# Fitting a nanobody to a DUF3194 domain

The target was a DUF3194 domain-containing protein from an unclassified member of the Methanomassiliicoccales. Its binding site lay mostly across beta strands that mixed hydrophobic and charged side chains, with loops and helices also contributing.

Target sequence: MTEDSKKLAGAGSTGVELHLEKARVPSEIFKEALDRFIMSWAKDLEGRGALIGHVKMIAEVDLGYYKLSVVDVGLGVEKDDGLEDGNVTKGRVRIMAAVLNLDDEEVERSLEKALEGLSRDVHFHKAGHQCAHGH

The binder was a 119-residue nanobody, with three variable loops (CDR1, CDR2 and CDR3) on a supporting framework.

Starting sequence: QVQLVESGGGLVQAGGSLRLSCAASGSIGSVIFAGWYRQAPGKQRELVAAITGGGRTLYADSVKGRFTISRDNAKNTVYLQMNSLKPGDTAVYYCNLFVLRGRYFEQYWGQGTQVTVSS

This is the structural model for those sequences.
Amino acid sequence: MTEDSKKLAGAGSTGVELHLEKARVPSEIFKEALDRFIMSWAKDLEGRGALIGHVKMIAEVDLGYYKLSVVDVGLGVEKDDGLEDGNVTKGRVRIMAAVLNLDDEEVERSLEKALEGLSRDVHFHKAGHQCAHGH
Amino acid sequence: QVQLVESGGGLVQAGGSLRLSCAASGSIGSVIFAGWYRQAPGKQRELVAAITGGGRTLYADSVKGRFTISRDNAKNTVYLQMNSLKPGDTAVYYCNLFVLRGRYFEQYWGQGTQVTVSS
């Protein structure tokens, strides 16, 4: 019985910018929501067959910044926490990923699914930004 | 500006080995992943092996157990060790880097190096 070689899909990537206005979200709740989101999305990407290159979030809000990255689900989330205590009322969150073995559309679908979970925790507005490939 | 220079290709008999190198120069930003693709005449370019910034690897089924990808971060160099070569491995091999530069992902390709495996 001859086994056929499976061809690998190349790289896929996506990005979006979310906006927060007129909010009142305690900083600890905000961080917990982003923490849950990035790990949930990274796991969904792996479940679809992706090999993660980088999943990154950068929140720039009125209390400072909160940056998250995942390069390997098994290594967990790297965090750079520059938020002050208080309530987040406005700002933006940039979200992006690059992976192997999924195309752009598949990565975008994974993002759309993960954003449903995030929107239940914190209300954002999409800016419609897409991450450009280096061509 | 980023330049990728491949080396190590050539003519080899079936069963032999070659080691490909890909040296990156210039300001490359954060490397998300690096890989080797190959293209035989009349065929589409296919991913052969890739390695992420975190060191995880991915191989095409046709090369598993025979090829090994690795990186030397200090030299910004990616390697492909190719053992037990078969005539079906004959192709031009291209190095690829996928990087994050500022706010954008960018890809860079080498010029290609010919690998020819004779029966």
């Amino acid at each position: 019985m001859t086994e056929d070689s499976k061809k690998l899909a190349g790289a896929g990537s996506t990005g979006v910018e979310l906006h927060l206005e007129k909010a009142r979200v305690p900083s600890e709740i905000f961080k917990e929501a982003l923490d849950r989101f990035i790990m949930s999305w990274a796991k969904d990407l792996e479940g679809r067959g992706a090999l993660i290159g980088h999943v990154k979030m950068i929140a720039e809000v009125d209390l400072g910044y909160y940056k998250l990255s995942v390069v390997d689900v098994g290594l967990g989330v790297e965090k750079d926490d520059g938020l002050e205590d208080g309530n987040v009322t406005k700002g933006r969150v940039r979200i992006m990923a690059a992976v192997l073995n999924l195309d752009d559309e598949e990565v975008e679908r994974s993002l759309e699914k993960a954003l449903e979970g995030l929107s239940r925790d914190v209300h954002f507005h999409k800016a419609g930004h897409q991450c450009a490939h280096g061509h | 500006q980023v330049q990728l220079v491949e080396s190590g290709g050539g003519l080899v008999q079936a069963g032999g080995s070659l080691r490909l190198s890909c040296a990156a120069s210039g300001s490359i930003g954060s490397v998300i992943f690096a890989g080797w693709y190959r293209q035989a005449p009349g065929k589409q370019r296919e991913l052969v092996a890739a390695i992420t910034g975190g060191g995880r690897t991915l191989y095409a089924d046709s090369v598993k157990g025979r090829f090994t990808i690795s990186r030397d971060n200090a030299k910004n160099t990616v390697y492909l060790q190719m053992n037990s070569l078969k005539p079906g491995d004959t192709a031009v091999y291209y190095c690829n880097l996928f990087v994050l530069r500022g706010r954008y992902f960018e890809q860079y390709w080498g010029q290609g190096t010919q690998v020819t495996v004779s029966s």

Residues are numbered sequentially along each chain, not by an antibody scheme. All structures and binding effects described here were predicted by computer, and none was measured in a laboratory. Each variant was made from the best design so far and compared with it.

## The target's strands and their borders

The binder bearing Phe33Arg/Phe98Trp was predicted to stick to the target far worse than the starting design. Binder Phe33, in CDR1, had rested against target Ala11, Gly53, Ala98, Val99 and Leu100, while Phe98, in CDR3, shared the two alanines. The variant had no reliable bound structure. A charge in this greasy patch was a plausible cause, though the bulkier tryptophan may also have interfered.

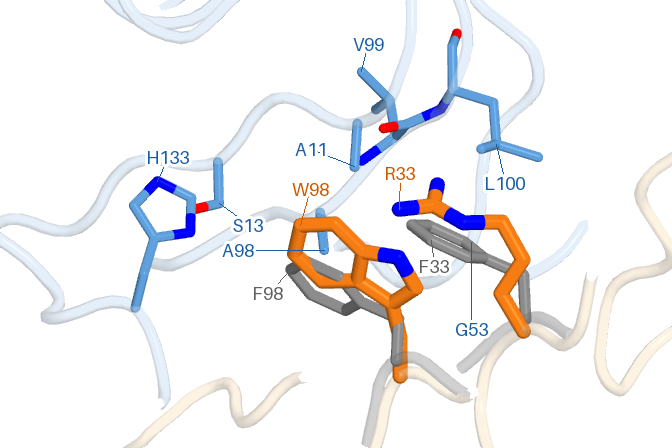
Phe33Arg/Phe98Trp laid onto the earlier pose, with old side chains in gray, new ones in orange, and target residues including Ala11, Ala98 and Leu100 in blue. Throughout, dashed lines are the polar contacts of just the one model drawn; the text follows the consensus of the predictions, so the two can differ.

Introducing Phe105Leu brought a steep decline in predicted binding. This CDR3 phenylalanine had lain against target Ser13, Met96, Ala97 and Ala98, with its backbone hydrogen-bonded to that of target Ala132 and Gly134. With leucine, the binder could not be placed confidently. Since leucine is also hydrophobic, the ring's size and flat shape probably mattered.

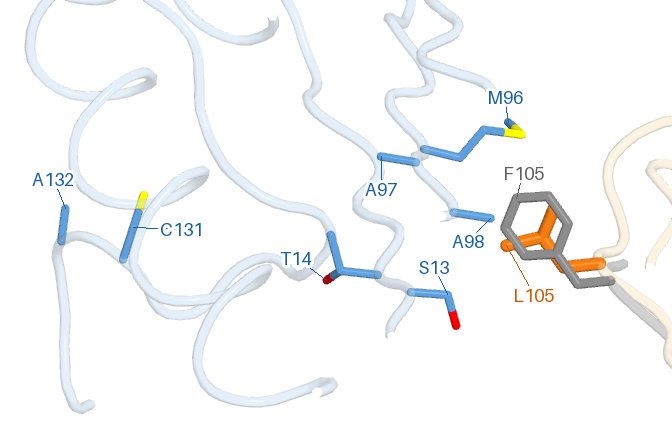
Phe105Leu beside target Ser13, Met96, Ala97 and Ala98.

Against the starting design, Arg56Tyr/Phe105Asp came out far weaker in the predictions. In CDR2, Arg56 had formed salt bridges with target Glu46 and Asp72 and leaned on Leu51. The variant gave up that charge and put a carboxylate in place of the Phe105 ring. No convincing complex emerged, and either swap could have been responsible.

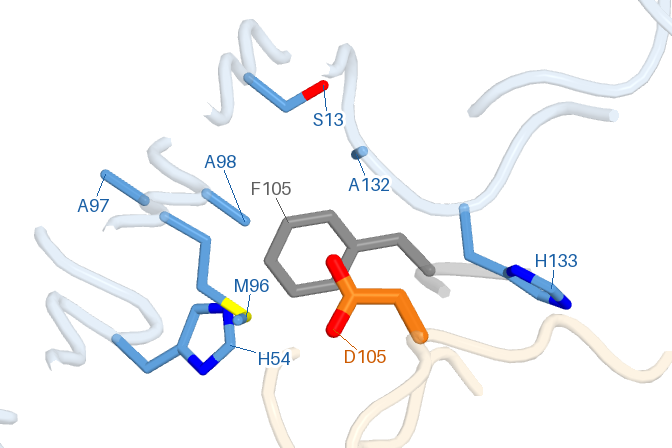
The Phe105Asp swap near target His54, Met96 and Ala98.

With Arg103Tyr/Gln107Arg, the modelled binder held the target about as firmly as before. In CDR3, Arg103 had sat near the like charges of target Arg92 and Arg94. Tyrosine removed that repulsion, touched target Ile58 and Arg94, and hydrogen-bonded to Glu60. Binder position 107 only grazed the target with either side chain. The tidier chemistry brought no clear gain, and the starting design stayed.

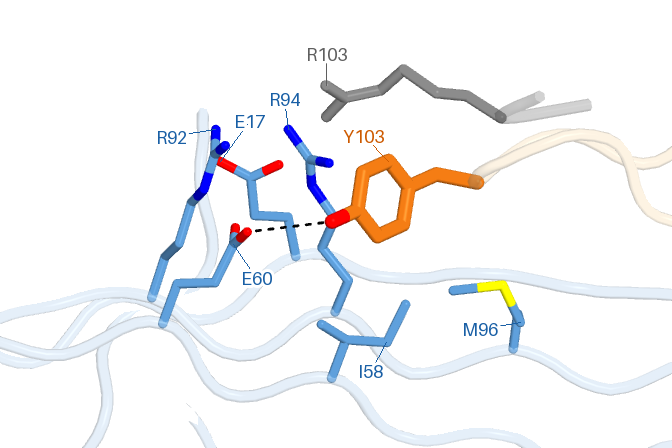
Arg103Tyr among target Ile58, Glu60, Arg92 and Arg94.

After Phe33Val/Ala50Val, the binder was expected to hold on far more loosely than the starting design. Both Phe33 and CDR2's Ala50 had touched target Leu100, and the variant's placement was too uncertain to show new contacts. Valine may have been too short to replace the ring, too bulky to replace the alanine, or both.

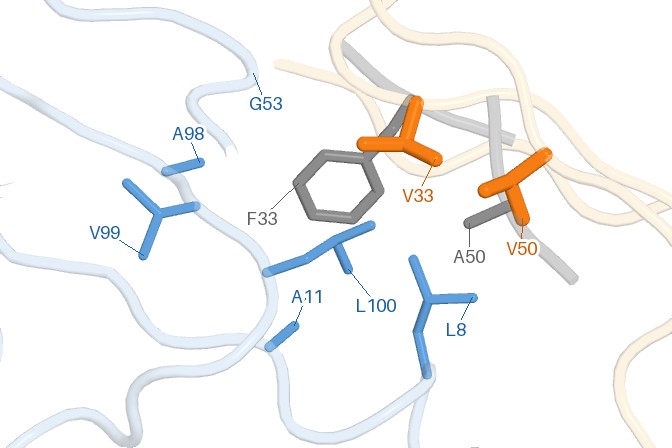
Phe33Val/Ala50Val with target Ala11, Ala98, Val99 and Leu100.

## The charged patches and the target's tail

Following Arg56Tyr alone, computed binding was sharply reduced, again with no dependable bound structure. This swap was thus damaging even with binder Phe105 intact. Tyrosine could not reproduce the salt bridges to target Glu46 and Asp72, but it also introduced a rigid ring beside target Leu51, so the result did not establish that the charge was needed.

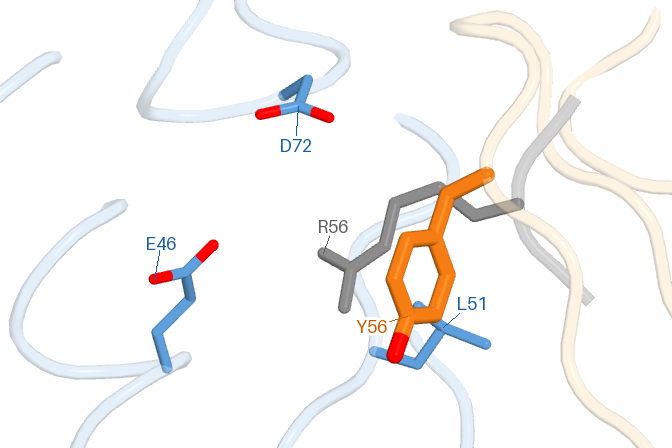
Arg56Tyr next to target Glu46, Leu51 and Asp72.

The binder bearing Arg56His/Arg103Glu was predicted to stick about as well as the starting design, and was not kept. His56 stayed against target Leu51 and hydrogen-bonded to Asp72, suggesting that tyrosine's problem had been fit more than lost charge. Glu103 touched target Ile58 and formed a salt bridge with Arg94, but sat near the negative Glu60. Binder Ile32 also reached target Ala98, and binder Leu100 met target Lys56. Gains and losses may have cancelled.

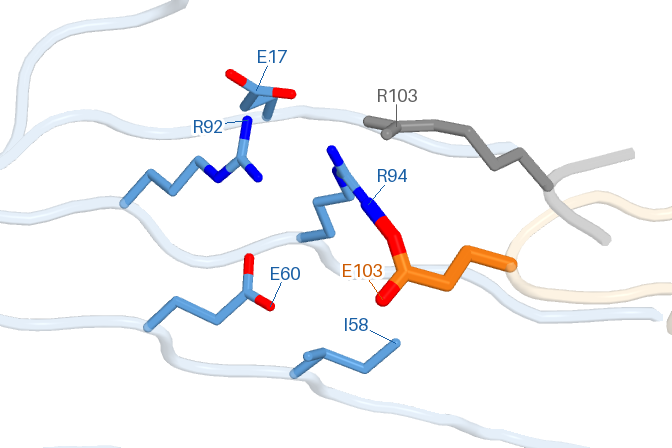
The Arg103Glu swap with target Ile58, Glu60 and Arg94.

Introducing Glu106Leu produced no real shift in predicted binding. This CDR3 position traded a contact with target Gly134 for one with His133, both in the C-terminal tail. Chain ends are often mobile, which may be why a greasier side chain gained nothing there. The starting design remained the best so far.

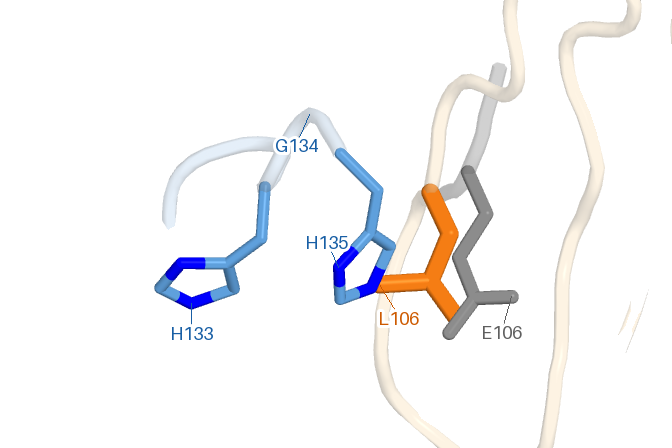
Glu106Leu alongside target His133, Gly134 and His135.

## CDR2 and the loop around target Val71

Compared with the starting design, Gly54Val was computed to bind more strongly. The CDR2 glycine had made no steady contact, whereas valine reached target Val71. Binder Arg56 lost its salt bridge to target Glu46, but the new pairing of hydrophobic side chains apparently outweighed any cost. This variant became the best design so far.

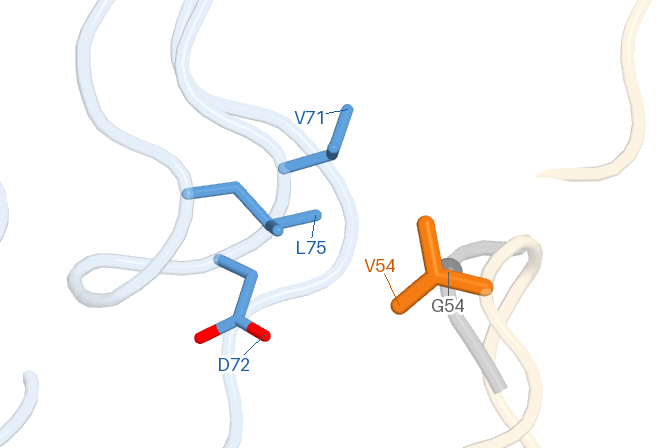
Gly54Val near target Val71, Asp72 and Leu75.

With Arg56Ser, the modelled binder held the target about as firmly as the Val54 design. Serine kept the contact with target Leu51 and gave up the salt bridge to Asp72. At least with Val54 present, that bridge appeared dispensable, perhaps because water competes well for charges at the edge of an interface. Arg56 was retained.

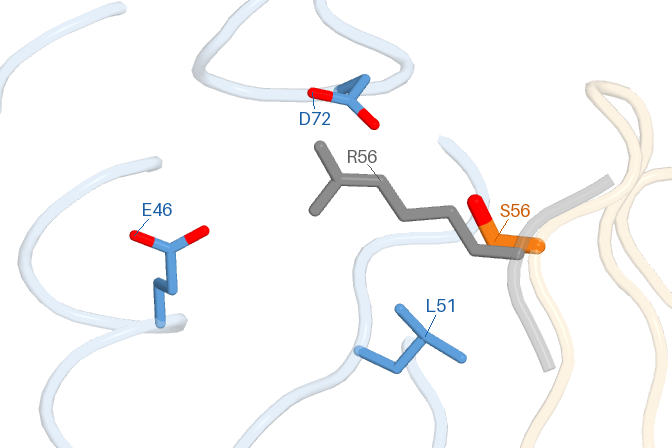
Arg56Ser beside target Glu46, Leu51 and Asp72.

## CDR1 and its partners across the strands

After Phe33Trp, the binder was predicted to hold on more tightly than the best design so far. Tryptophan preserved the contacts with target Ala11, Ala98, Val99 and Leu100, and recovered one with Gly53 that the Val54 design lacked. Binder Phe98 and framework Tyr37 also gained contact with target Leu8, and Tyr37 hydrogen-bonded to the backbone of target Ala9. The larger ring probably filled this hydrophobic patch more completely, in keeping with the poor showing of the variants carrying arginine or valine here. Trp33 was carried forward with Val54.

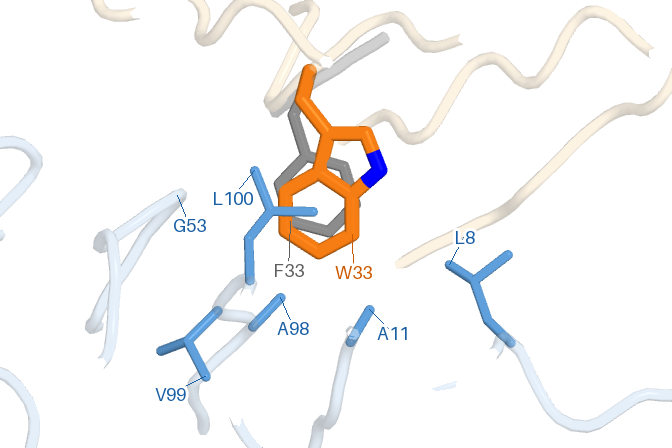
Phe33Trp against target Leu8, Ala11, Gly53, Ala98, Val99 and Leu100.

Following Ile32Val/Arg103Asp, computed binding was enhanced. Val32 touched target Gly53 and His54, just as isoleucine had. In the preceding design, binder Arg103 had paired with target Glu60 while lying close to the positive Arg94. Aspartate instead formed a salt bridge with target Lys67 and touched Ile58, keeping a backbone hydrogen bond to Arg94, although it now faced a like charge in Glu60. Binder Phe105 also gained contact with target His54. Either the new charge pairing or the trimmed CDR1 side chain could have helped, and both swaps were kept.

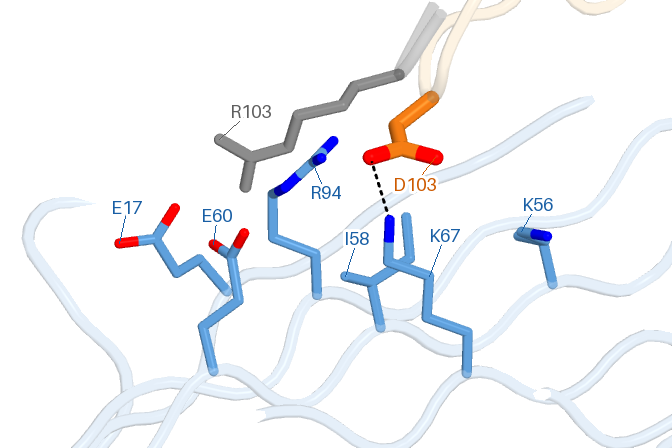
The Arg103Asp swap among target Ile58, Glu60, Lys67 and Arg94.

The binder bearing Val31Ile/Leu58Ser was expected to stick about as well as the best design so far. Position 31 in CDR1 made no lasting contact either way. In CDR2, Leu58 had rested on target Leu100 and Asn101, and serine replaced that packing with a hydrogen bond to Asn101, while framework Leu47 met target Gly10. It looked like an even trade, and neither swap was adopted.

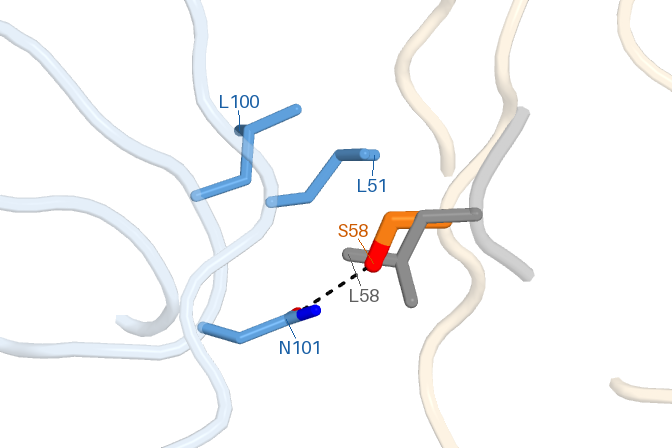
Leu58Ser with target Leu51, Leu100 and Asn101.

## The CDR2 and CDR3 flanks

Introducing Arg56Gly/Gln107Pro left predicted binding essentially unchanged. Gly56 lost the salt bridge to target Asp72 and only brushed Leu51. Gln107 had by now settled against target Leu8, whereas proline just skimmed His133. Elsewhere in CDR3, Asp103 shifted from target Ile58 and Glu60 toward Arg94, and binder Leu100 left target Lys56. These contacts did not explain why the losses cost so little. The pair was not kept.

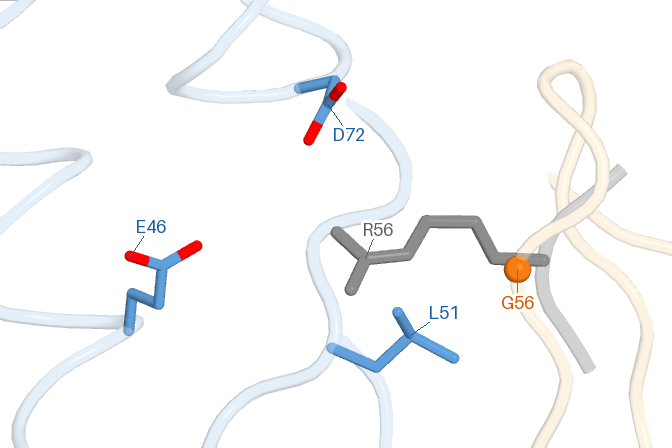
Arg56Gly, from the double swap, near target Glu46, Leu51 and Asp72.

Set against the best design so far, Arg56Gly alone was roughly equivalent in the predictions. Again the bridge to target Asp72 vanished and little contact with Leu51 remained. Binder Leu47 picked up target Gly10, and binder Asp103 no longer sat close to target Glu60. Position 56 evidently needed no side chain in this setting, but removing it offered no advantage, so arginine stayed.

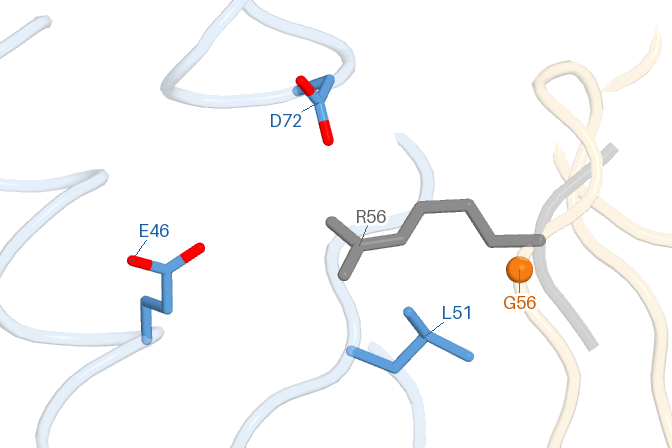
The single Arg56Gly swap with target Glu46, Leu51 and Asp72.

With Leu100Asp in CDR3, the modelled binder held the target about as firmly as the best design so far. Leucine had lain against target His54 and Lys56. Aspartate kept both contacts, adding a hydrogen bond to the histidine and a salt bridge to the lysine, which binder Gly102 and Phe105 now also engaged. Meanwhile, binder Asp103 moved away from target Ile58 and Glu60 and lost its bridge to Lys67. One charge pair seemed to have replaced another, and the swap was not adopted.

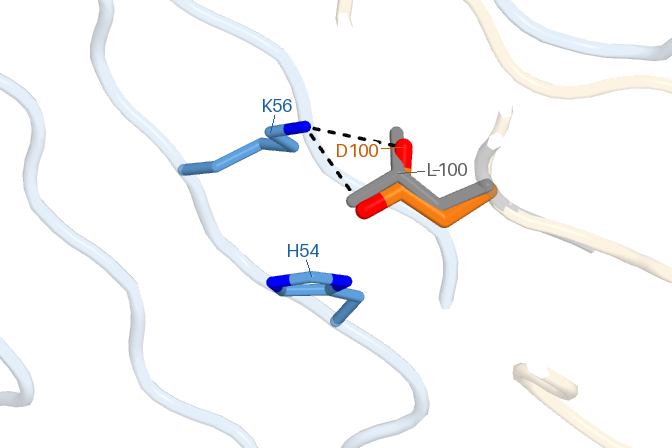
Binder Leu100Asp beside target His54 and Lys56.

## The interface as a whole

The best design overall carried Ile32Val/Phe33Trp/Gly54Val/Arg103Asp. It was predicted to bind far better than the starting nanobody, and its interface was modelled with confidence.

Final sequence: QVQLVESGGGLVQAGGSLRLSCAASGSIGSVVWAGWYRQAPGKQRELVAAITGVGRTLYADSVKGRFTISRDNAKNTVYLQMNSLKPGDTAVYYCNLFVLRGDYFEQYWGQGTQVTVSS

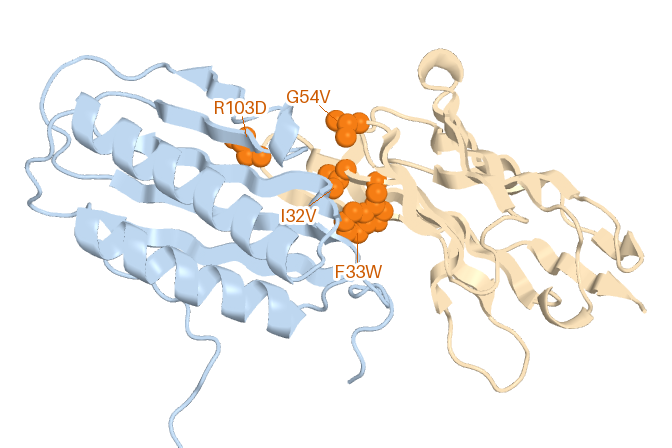
The final complex, with the target in pale blue, the binder in pale orange and the side chains that differ from the start as orange spheres.

Above all, the predictions favored aromatic side chains on the hydrophobic part of the target's strands. Binder position 33 did best as tryptophan, covering target Leu8, Ala11 and Ala98 through Leu100, while position 105 favored phenylalanine over target Met96 through Ala98. A small hydrophobic side chain at binder position 54 extended the interface to target Val71. Framework Tyr37 and Trp109 added contacts with target Leu8, though neither was varied.

The charged positions were more forgiving. Aspartate at binder position 103, facing target Lys67, was favored together with valine at 32, but their separate contributions remained unknown. Binder position 100 accepted leucine or aspartate, and position 56 accepted arginine, histidine, serine or glycine in the designs where each was tried.

The predictions argued against tyrosine at binder position 56 and against giving up the ring at 105, even for leucine. Small or charged residues at 33 also looked risky, although they were only tried alongside other swaps. New salt bridges and hydrogen bonds often left predicted binding unchanged, whereas both single swaps that improved it laid more hydrophobic surface against the target.